# Side-chain substitutions in a minibinder against an Acetobacter indonesiensis transcriptional regulator

The target is a transcriptional regulator from Acetobacter indonesiensis.

Target sequence: MDQKLDQIDRSILRALQQDASLSQRDLAERVGMSQNACWRRLQALRATGVLQGETARINRAATELDLTVFVLIKTRHHAQDWLNNFKKIILSIPNIVDFYRIAGEYDYMLKIVARDMNAFDAIYRQMIEKIDIDTVTSYMAMEAIADNRPLPL

Starting binder sequence: GIKFVKEFEKEKKPKLKDVVDAQKKEGGKEGAELIREFFKVYHPLMRQAKKAKDKVKFFEEKLKKAKDPKEKIYVAALISVYKELEAQ

Computed backbone of the complex, before any changes:
Amino acid sequence: MDQKLDQIDRSILRALQQDASLSQRDLAERVGMSQNACWRRLQALRATGVLQGETARINRAATELDLTVFVLIKTRHHAQDWLNNFKKIILSIPNIVDFYRIAGEYDYMLKIVARDMNAFDAIYRQMIEKIDIDTVTSYMAMEAIADNRPLPL
Amino acid sequence: GIKFVKEFEKEKKPKLKDVVDAQKKEGGKEGAELIREFFKVYHPLMRQAKKAKDKVKFFEEKLKKAKDPKEKIYVAALISVYKELEAQ
């Protein structure tokens, strides 16, 4: 993507981030454009990969996933085949909902969601069984004040 | 703190979930500090236990050597986890 989004594109994306269930008619009305023009914009946004689809928003308080732990990992392994295996293992664990390679004291940050500490411990045991990890530190979320907020378009 | 220790000091088989839930219920700065101290014990012990052939025995030896009352609670909780795993 080397082409910038214009203000109309941003207005459409903002509306969809608020409510992706809007009909094409309702979306066009909210953005202040004709249905045909809005549809053409949507098709372009999908074709370029800017709009990657829709997902449901779930009230976190209504789930049994009450524990969030941020796990910071430092590793001495830099070979490509080790890194590929590491990523494959992490991506196979559905409780790991965010996975970043970071710059600083640690090399990776994971966001792990689980029912409770027993469930987290089981996840962590599976990880360290399969992956040689040098140093780990963890931070438990005491409160989710804000999570997964819309992008500031 | 002292309240957390008094709650669990006589518990011979504390559950890991109950220990961490009690730290969370303490809340505020005290609860956050207890959880930070828990992870400082947890991660090194889990790394060492990975290499141990008998994990229950490993944690039992760590319990015998522990002097900090909070560390004793954490290690006792880990013993409970691994004993339950052996029974399965």
């Amino acid at each position: 993507m080397d082409q910038k989004l214009d203000q109309i594109d941003r207005s459409i994306l903002r509306a969809l981030q608020q409510d992706a269930s809007l009909s094409q008619r309702d979306l066009a009305e909210r953005v202040g454009m004709s249905q045909n023009a809005c549809w053409r914009r949507l098709q372009a946004l999908r074709a370029t990969g800017v709009l990657q689809g829709e997902t449901a928003r779930i009230n976190r308080a209504a789930t049994e996933l009450d524990l969030t732990v941020f796990v910071l990992i430092k590793t001495r392994h830099h070979a490509q085949d080790w890194l590929n295996n590491f990523k494959k293992i992490i991506l196979s664990i559905p409780n790991i909902v965010d996975f970043y390679r970071i710059a600083g004291e640690y090399d990776y940050m994971l966001k792990i969601v689980a029912r409770d500490m027993n469930a987290f411990d089981a996840i962590y045991r599976q990880m360290i069984e399969k992956i040689d990890i040098d140093t780990v530190t963890s931070y438990m979320a005491m409160e989710a004040i804000a999570d997964n907020r819309p992008l500031p378009l | 703190g002292i309240k957390f220790v008094k709650e669990f000091e006589k518990e011979k088989k504390p559950k890991l979930k109950d220990v961490v839930d009690a730290q969370k219920k303490e809340g505020g700065k005290e609860g956050a500090e207890l959880i930070r101290e828990f992870f400082k014990v947890y991660h090194p012990l889990m790394r060492q236990a990975k290499k141990a052939k008998d994990k229950v025995k490993f944690f039992e030896e760590k319990l015998k050597k522990a002097k900090d009352p909070k560390e004793k609670i954490y290690v006792a909780a880990l013993i409970s986890v691994y004993k339950e795993l052996e029974a399965q």

All structures are models, and every gain or loss in binding is calculated rather than measured.

## 1. K17Y and I35L

The first mutant combines K17Y and I35L in the binder, and predicted binding is much weaker. In the starting design, K17 of helix 2 lies against target D116 and forms a backbone hydrogen bond to N118, while I35 of helix 3 meets target M140 and M142. Tyrosine removes a positive charge beside an aspartate, and leucine changes the branching against the methionines. Either could matter, but the mutant cannot be placed reliably. The starting design remains the template, the best design so far.

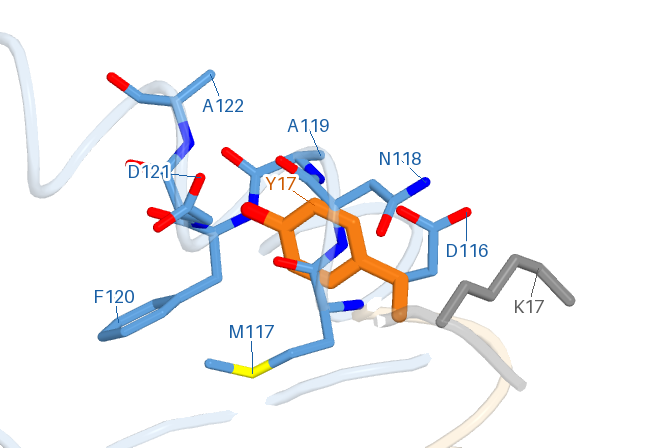
K17Y, overlaid on the earlier pose near target D116 and N118, with the old side chain gray, the new one orange and target residues blue. Throughout, dashed lines are the polar contacts of just the one model drawn; the text counts only contacts that most of the models share.

## 2. K24R, A32Q, Y42H and M46L

Together, K24R, A32Q, Y42H and M46L are strongly disfavored by the calculation. In the template, K24 touches target M140, A32 grazes M142, and M46 rests on target Y124, R125 and I128. Binder Y42 covers target M117, D121 and Y124 and hydrogen-bonds to D121. The smaller histidine may fail to do both jobs, although four substitutions and an uncertain pose leave the cause open.

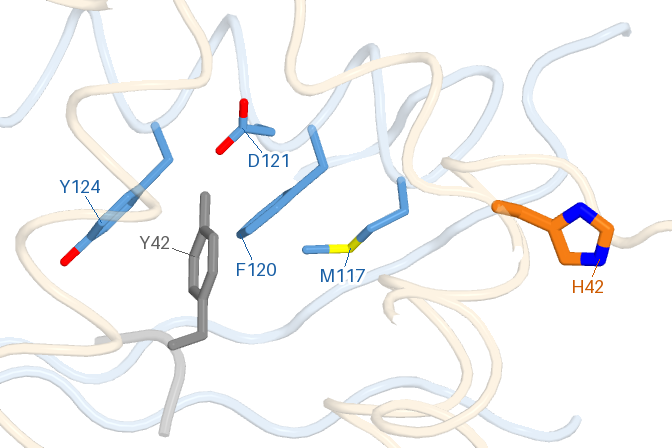
Y42H, superimposed on the earlier pose, with target M117, F120, D121 and Y124.

## 3. Y42F, H43A, M46L and V81L

The set Y42F, H43A, M46L and V81L is predicted to destabilize the complex severely. Phenylalanine lacks the hydroxyl that Y42 can offer target D121. Alanine removes the H43 ring, which hydrogen-bonds to target Y124 and S138 and also contacts V136 and T137. Losing these polar anchors is a plausible cause, but no dependable pose emerges, and the two leucines may contribute.

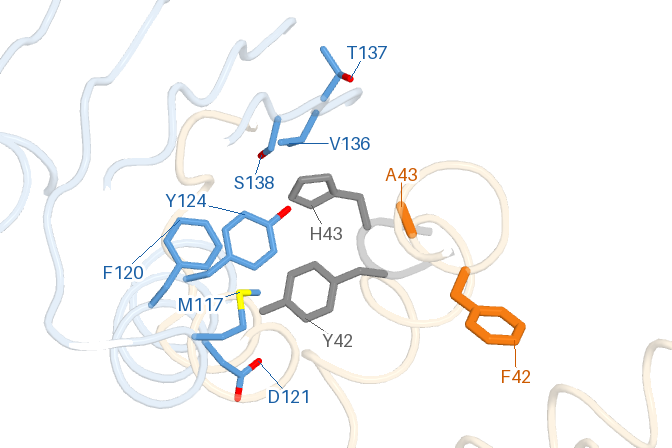
H43A and Y42F on the earlier pose, near target D121, Y124 and S138.

## 4. L16T and I35V

With L16T and I35V, the binder ranks far lower. T16 keeps the leucine's contacts with target M117 and D121 and even adds a hydrogen bond to D121. V35 still reaches target M140 but loses M142. Both substitutions shrink a hydrophobic side chain next to methionine, which suggests that the new hydrogen bond cannot repay the lost nonpolar surface.

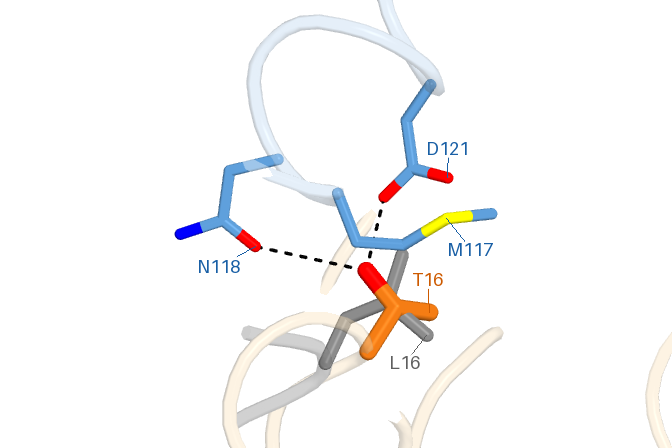
L16T beside target M117, N118 and D121.

## 5. V81S

On its own, V81S is expected to hurt binding greatly. V81, in binder helix 5, only brushes target D121 and R125, so its contacts do not explain a loss this large, and the mutant has no trustworthy pose. Valine may instead support the binder's own helical packing, which a small polar serine would do poorly.

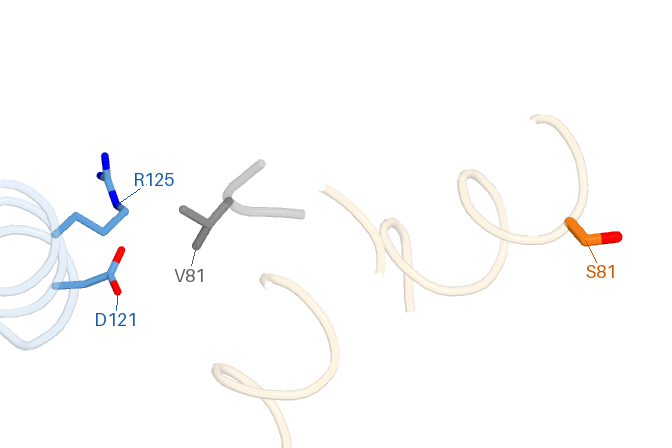
V81S, overlaid on the earlier pose, with target D121 and R125.

## 6. R47D

The single substitution R47D is favored by the calculation. Binder R47 sits at the edge of the interface, in marginal contact with target I133 and D134, and D47 retains only the faint contact with I133. These contacts offer no explanation, and simple charge pairing with D134 would have suggested the opposite result. R47D is carried into the template.

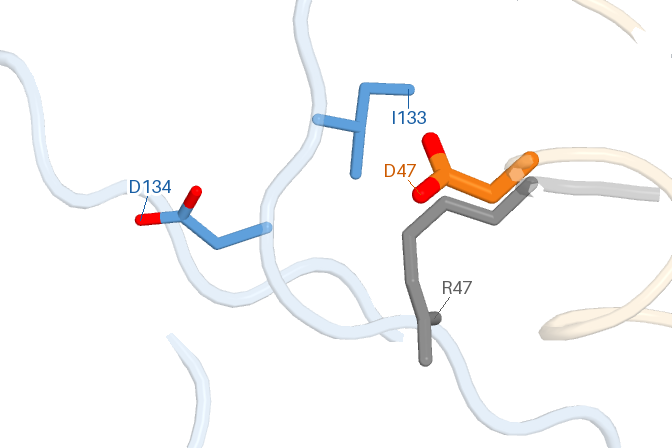
R47D near target I133 and D134.

## 7. M46F and K50L

Predicted binding becomes far weaker with M46F and K50L. In the template, M46 lies against target Y124 and R125, while K50 contacts target I128 and E129 and hydrogen-bonds to the backbone of I128 and I131. A leucine side chain cannot make those bonds, and phenylalanine is bulkier and less adaptable than methionine. The mutant's placement is too uncertain to tell which matters.

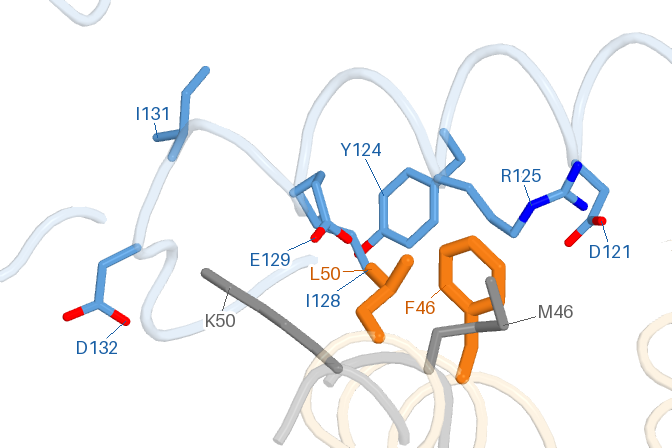
K50L and M46F, superimposed on the earlier pose, with target Y124, R125, I128, E129 and I131.

## 8. I35V and V81D

Pairing I35V with V81D is predicted to destabilize the complex substantially. As before, V35 holds target M140 but loses M142. D81 skims target N118 rather than D121 and R125. Elsewhere, binder K24 gains contact with target M142 and binder Y82 forms a hydrogen bond to target R125, evidently without compensating. The result fits a preference for nonpolar bulk at both substituted positions, though their effects are not separated.

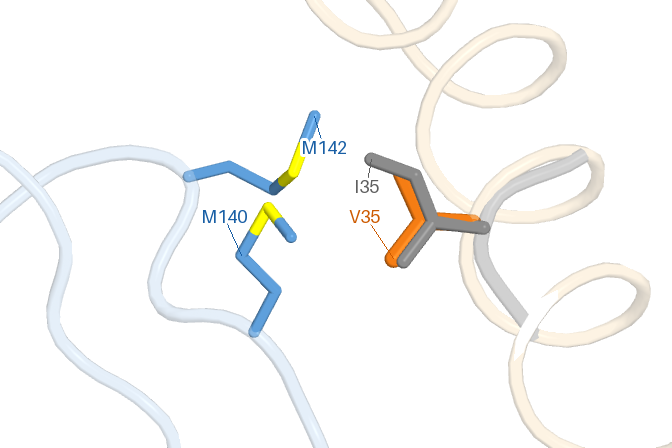
I35V beside target M140 and M142.

## 9. K17Q, L78E, Y82S and L85Q

The mutant carrying K17Q, L78E, Y82S and L85Q ranks far below the template. Glutamine removes the charge next to target D116, and glutamate introduces an acid where L78 lightly touches target D121. Y82 and L85, which both lean on target R125, become smaller or more polar. Stripping hydrophobic surface from helix 5 could disturb the fold as well as the interface, but there is no reliable pose to check.

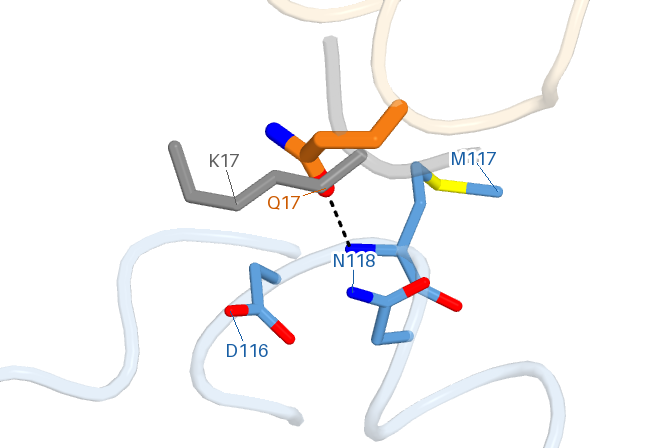
K17Q with target D116, M117 and N118.

## 10. G1S and A32E

G1S and A32E together are expected to help. Binder residue 1 makes no lasting target contact as either glycine or serine, and E32, like the alanine, only grazes target M142. Binder F39 actually loses its contact with target M117, so the interface does not account for the gain. Both substitutions join R47D in the template.

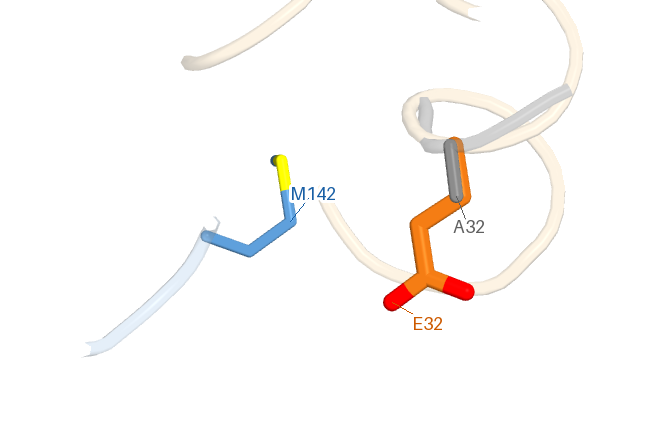
A32E near target M142.

## 11. L16H

Predicted binding is much weaker with L16H alone. Histidine still meets target M117 but gives up the leucine's contact with D121, and binder K24 loses target M140. A flat, polar ring probably fits this site less well than an aliphatic side chain, a reading consistent with the earlier threonine mutant.

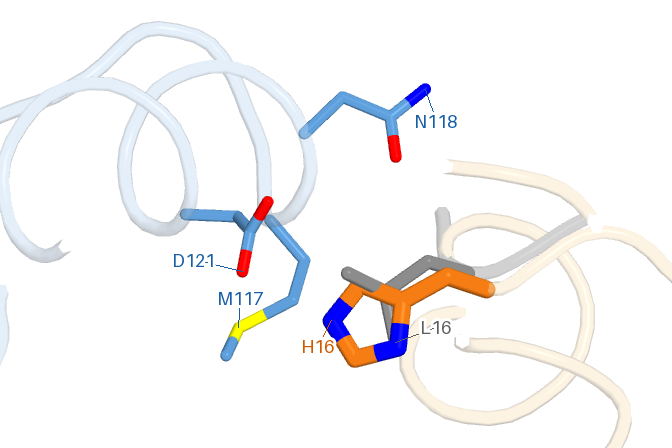
L16H with target M117, N118 and D121.

## 12. M46Y and V81S

The calculation strongly disfavors M46Y combined with V81S. The binder shifts on the target, and neither new residue keeps a stable contact, whereas M46 had rested on target Y124 and R125. Binder K50 also loses its contact with target I128 and its hydrogen bond to the I131 backbone. Because V81S is already damaging alone, this mutant says little about the tyrosine.

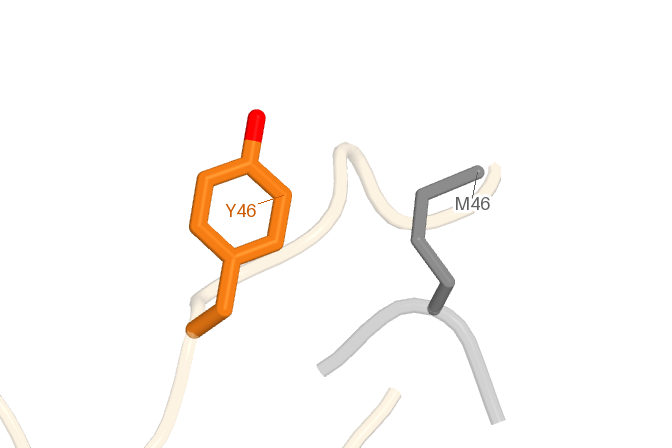
M46Y, with the old binder overlaid on the new pose and no target residue close enough to draw.

## 13. S80N and V81S

Combining S80N with V81S is expected to hurt considerably. Binder S80 has no persistent contact with the target, and the mutant cannot be positioned with confidence. The loss of V81, on the fringe of target D121 and R125, is probably sufficient explanation; the neighboring asparagine does not rescue it.

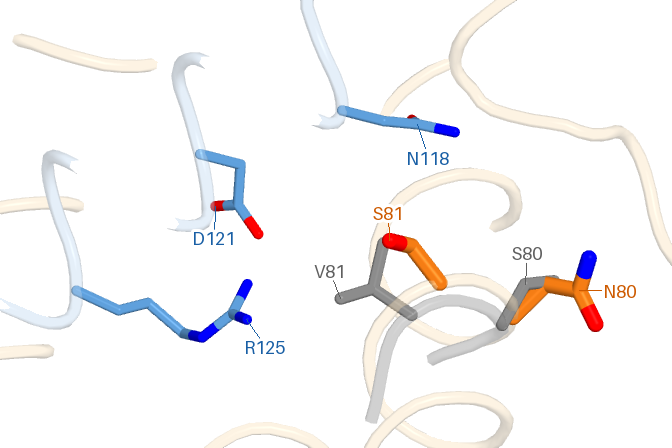
V81S and S80N on the earlier pose, with target N118, D121 and R125.

## 14. K17D and L78D

K17D and L78D leave the binder ranked much lower. On the template's geometry, one new aspartate would lie near target D116 and the other near target D121. Charge repulsion is a reasonable inference, although no convincing pose supports it. Every replacement of K17 has removed its positive charge and fared poorly, but always alongside other substitutions.

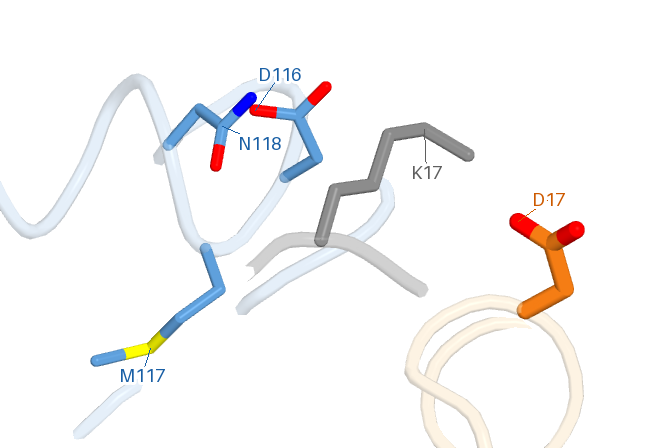
K17D, overlaid on the earlier pose, beside target D116, M117 and N118.

## 15. Q23L, P44K, M46Y and S80N

Jointly, Q23L, P44K, M46Y and S80N are predicted to stabilize the complex. Of these, only residue 46 is in steady contact with the target. Tyrosine keeps target Y124 and R125, reaches I128 and adds a hydrogen bond to D121, this time with binder V81 intact. Binder F39 regains target M117, while binder K50 loses its contact with target I128 and both backbone hydrogen bonds, which therefore appear dispensable here.

Removing a proline may also steady helix 3, so the gain cannot be assigned to one substitution. All four enter the template.

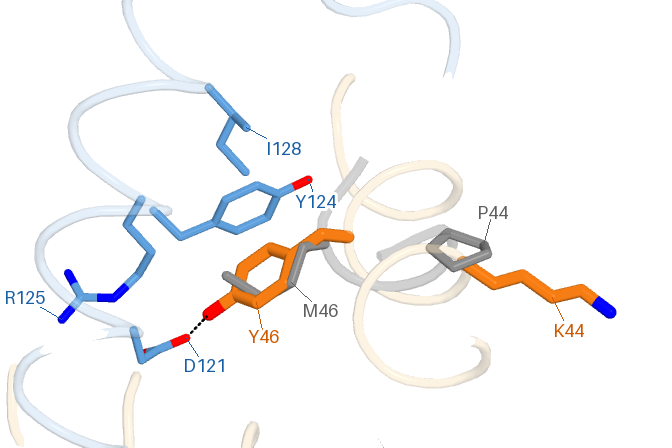
M46Y and P44K, with target D121, Y124, R125 and I128.

## 16. Y46L

With Y46L alone, predicted binding is far weaker. Leucine still contacts target Y124 and R125, but loses I128 and the hydrogen bond to D121. Binder K50 recovers target I128, yet binder K17, E32 and F39 lose contacts with target N118, M142 and M140, respectively. Tyrosine is thus much preferred to leucine in this template, probably for its reach and its hydroxyl. Y46 is retained.

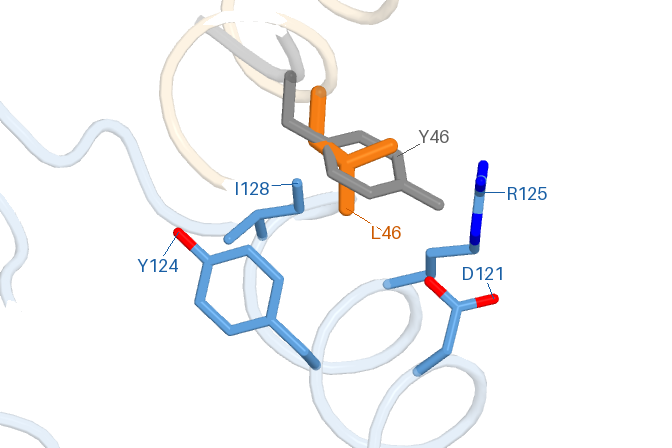
Y46L with target D121, Y124, R125 and I128.

## The final design and the preferences of the target

The best design is mutant 15, which carries G1S, Q23L, A32E, P44K, M46Y, R47D and S80N. It ranks far higher than the starting binder, and its interface is modelled with confidence.

Final binder sequence: SIKFVKEFEKEKKPKLKDVVDALKKEGGKEGEELIREFFKVYHKLYDQAKKAKDKVKFFEEKLKKAKDPKEKIYVAALINVYKELEAQ

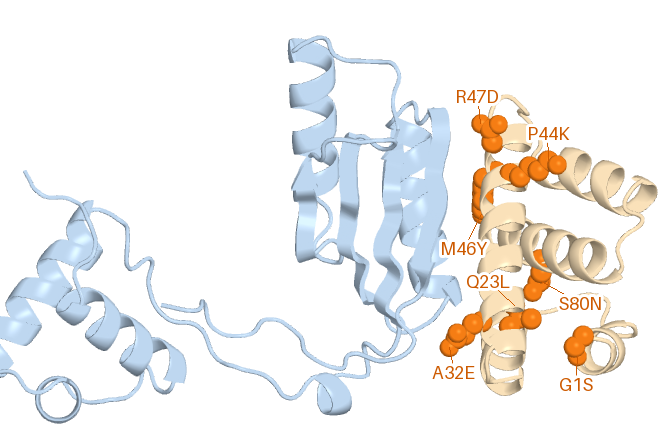
The final complex, with the target pale blue, the binder pale orange and side chains that differ from the start as orange spheres.

The predictions favor hydrophobic cover for the target's methionines. Binder L16, V20, F38 and F39 gather around target M117, with F39 extending to V69, F120, S138 and M140, while binder I35 spans target M140 and M142. Full-sized aliphatic side chains appear preferable at binder positions 16 and 35.

Beside this patch, the models favor rings that both pack and hydrogen-bond. Binder Y42 and Y46 bond to target D121, and binder H43 bonds to target Y124 and S138. At the margins, the favored designs keep K17 near target D116, and V81 and Y82 against target R125.

The calculations argue against serine at binder position 81, histidine at 16 and leucine at 46, each tested alone. Combined substitutions also caution against shortening I35, removing the polar groups of Y42 and H43, and placing acids near target D116 or D121.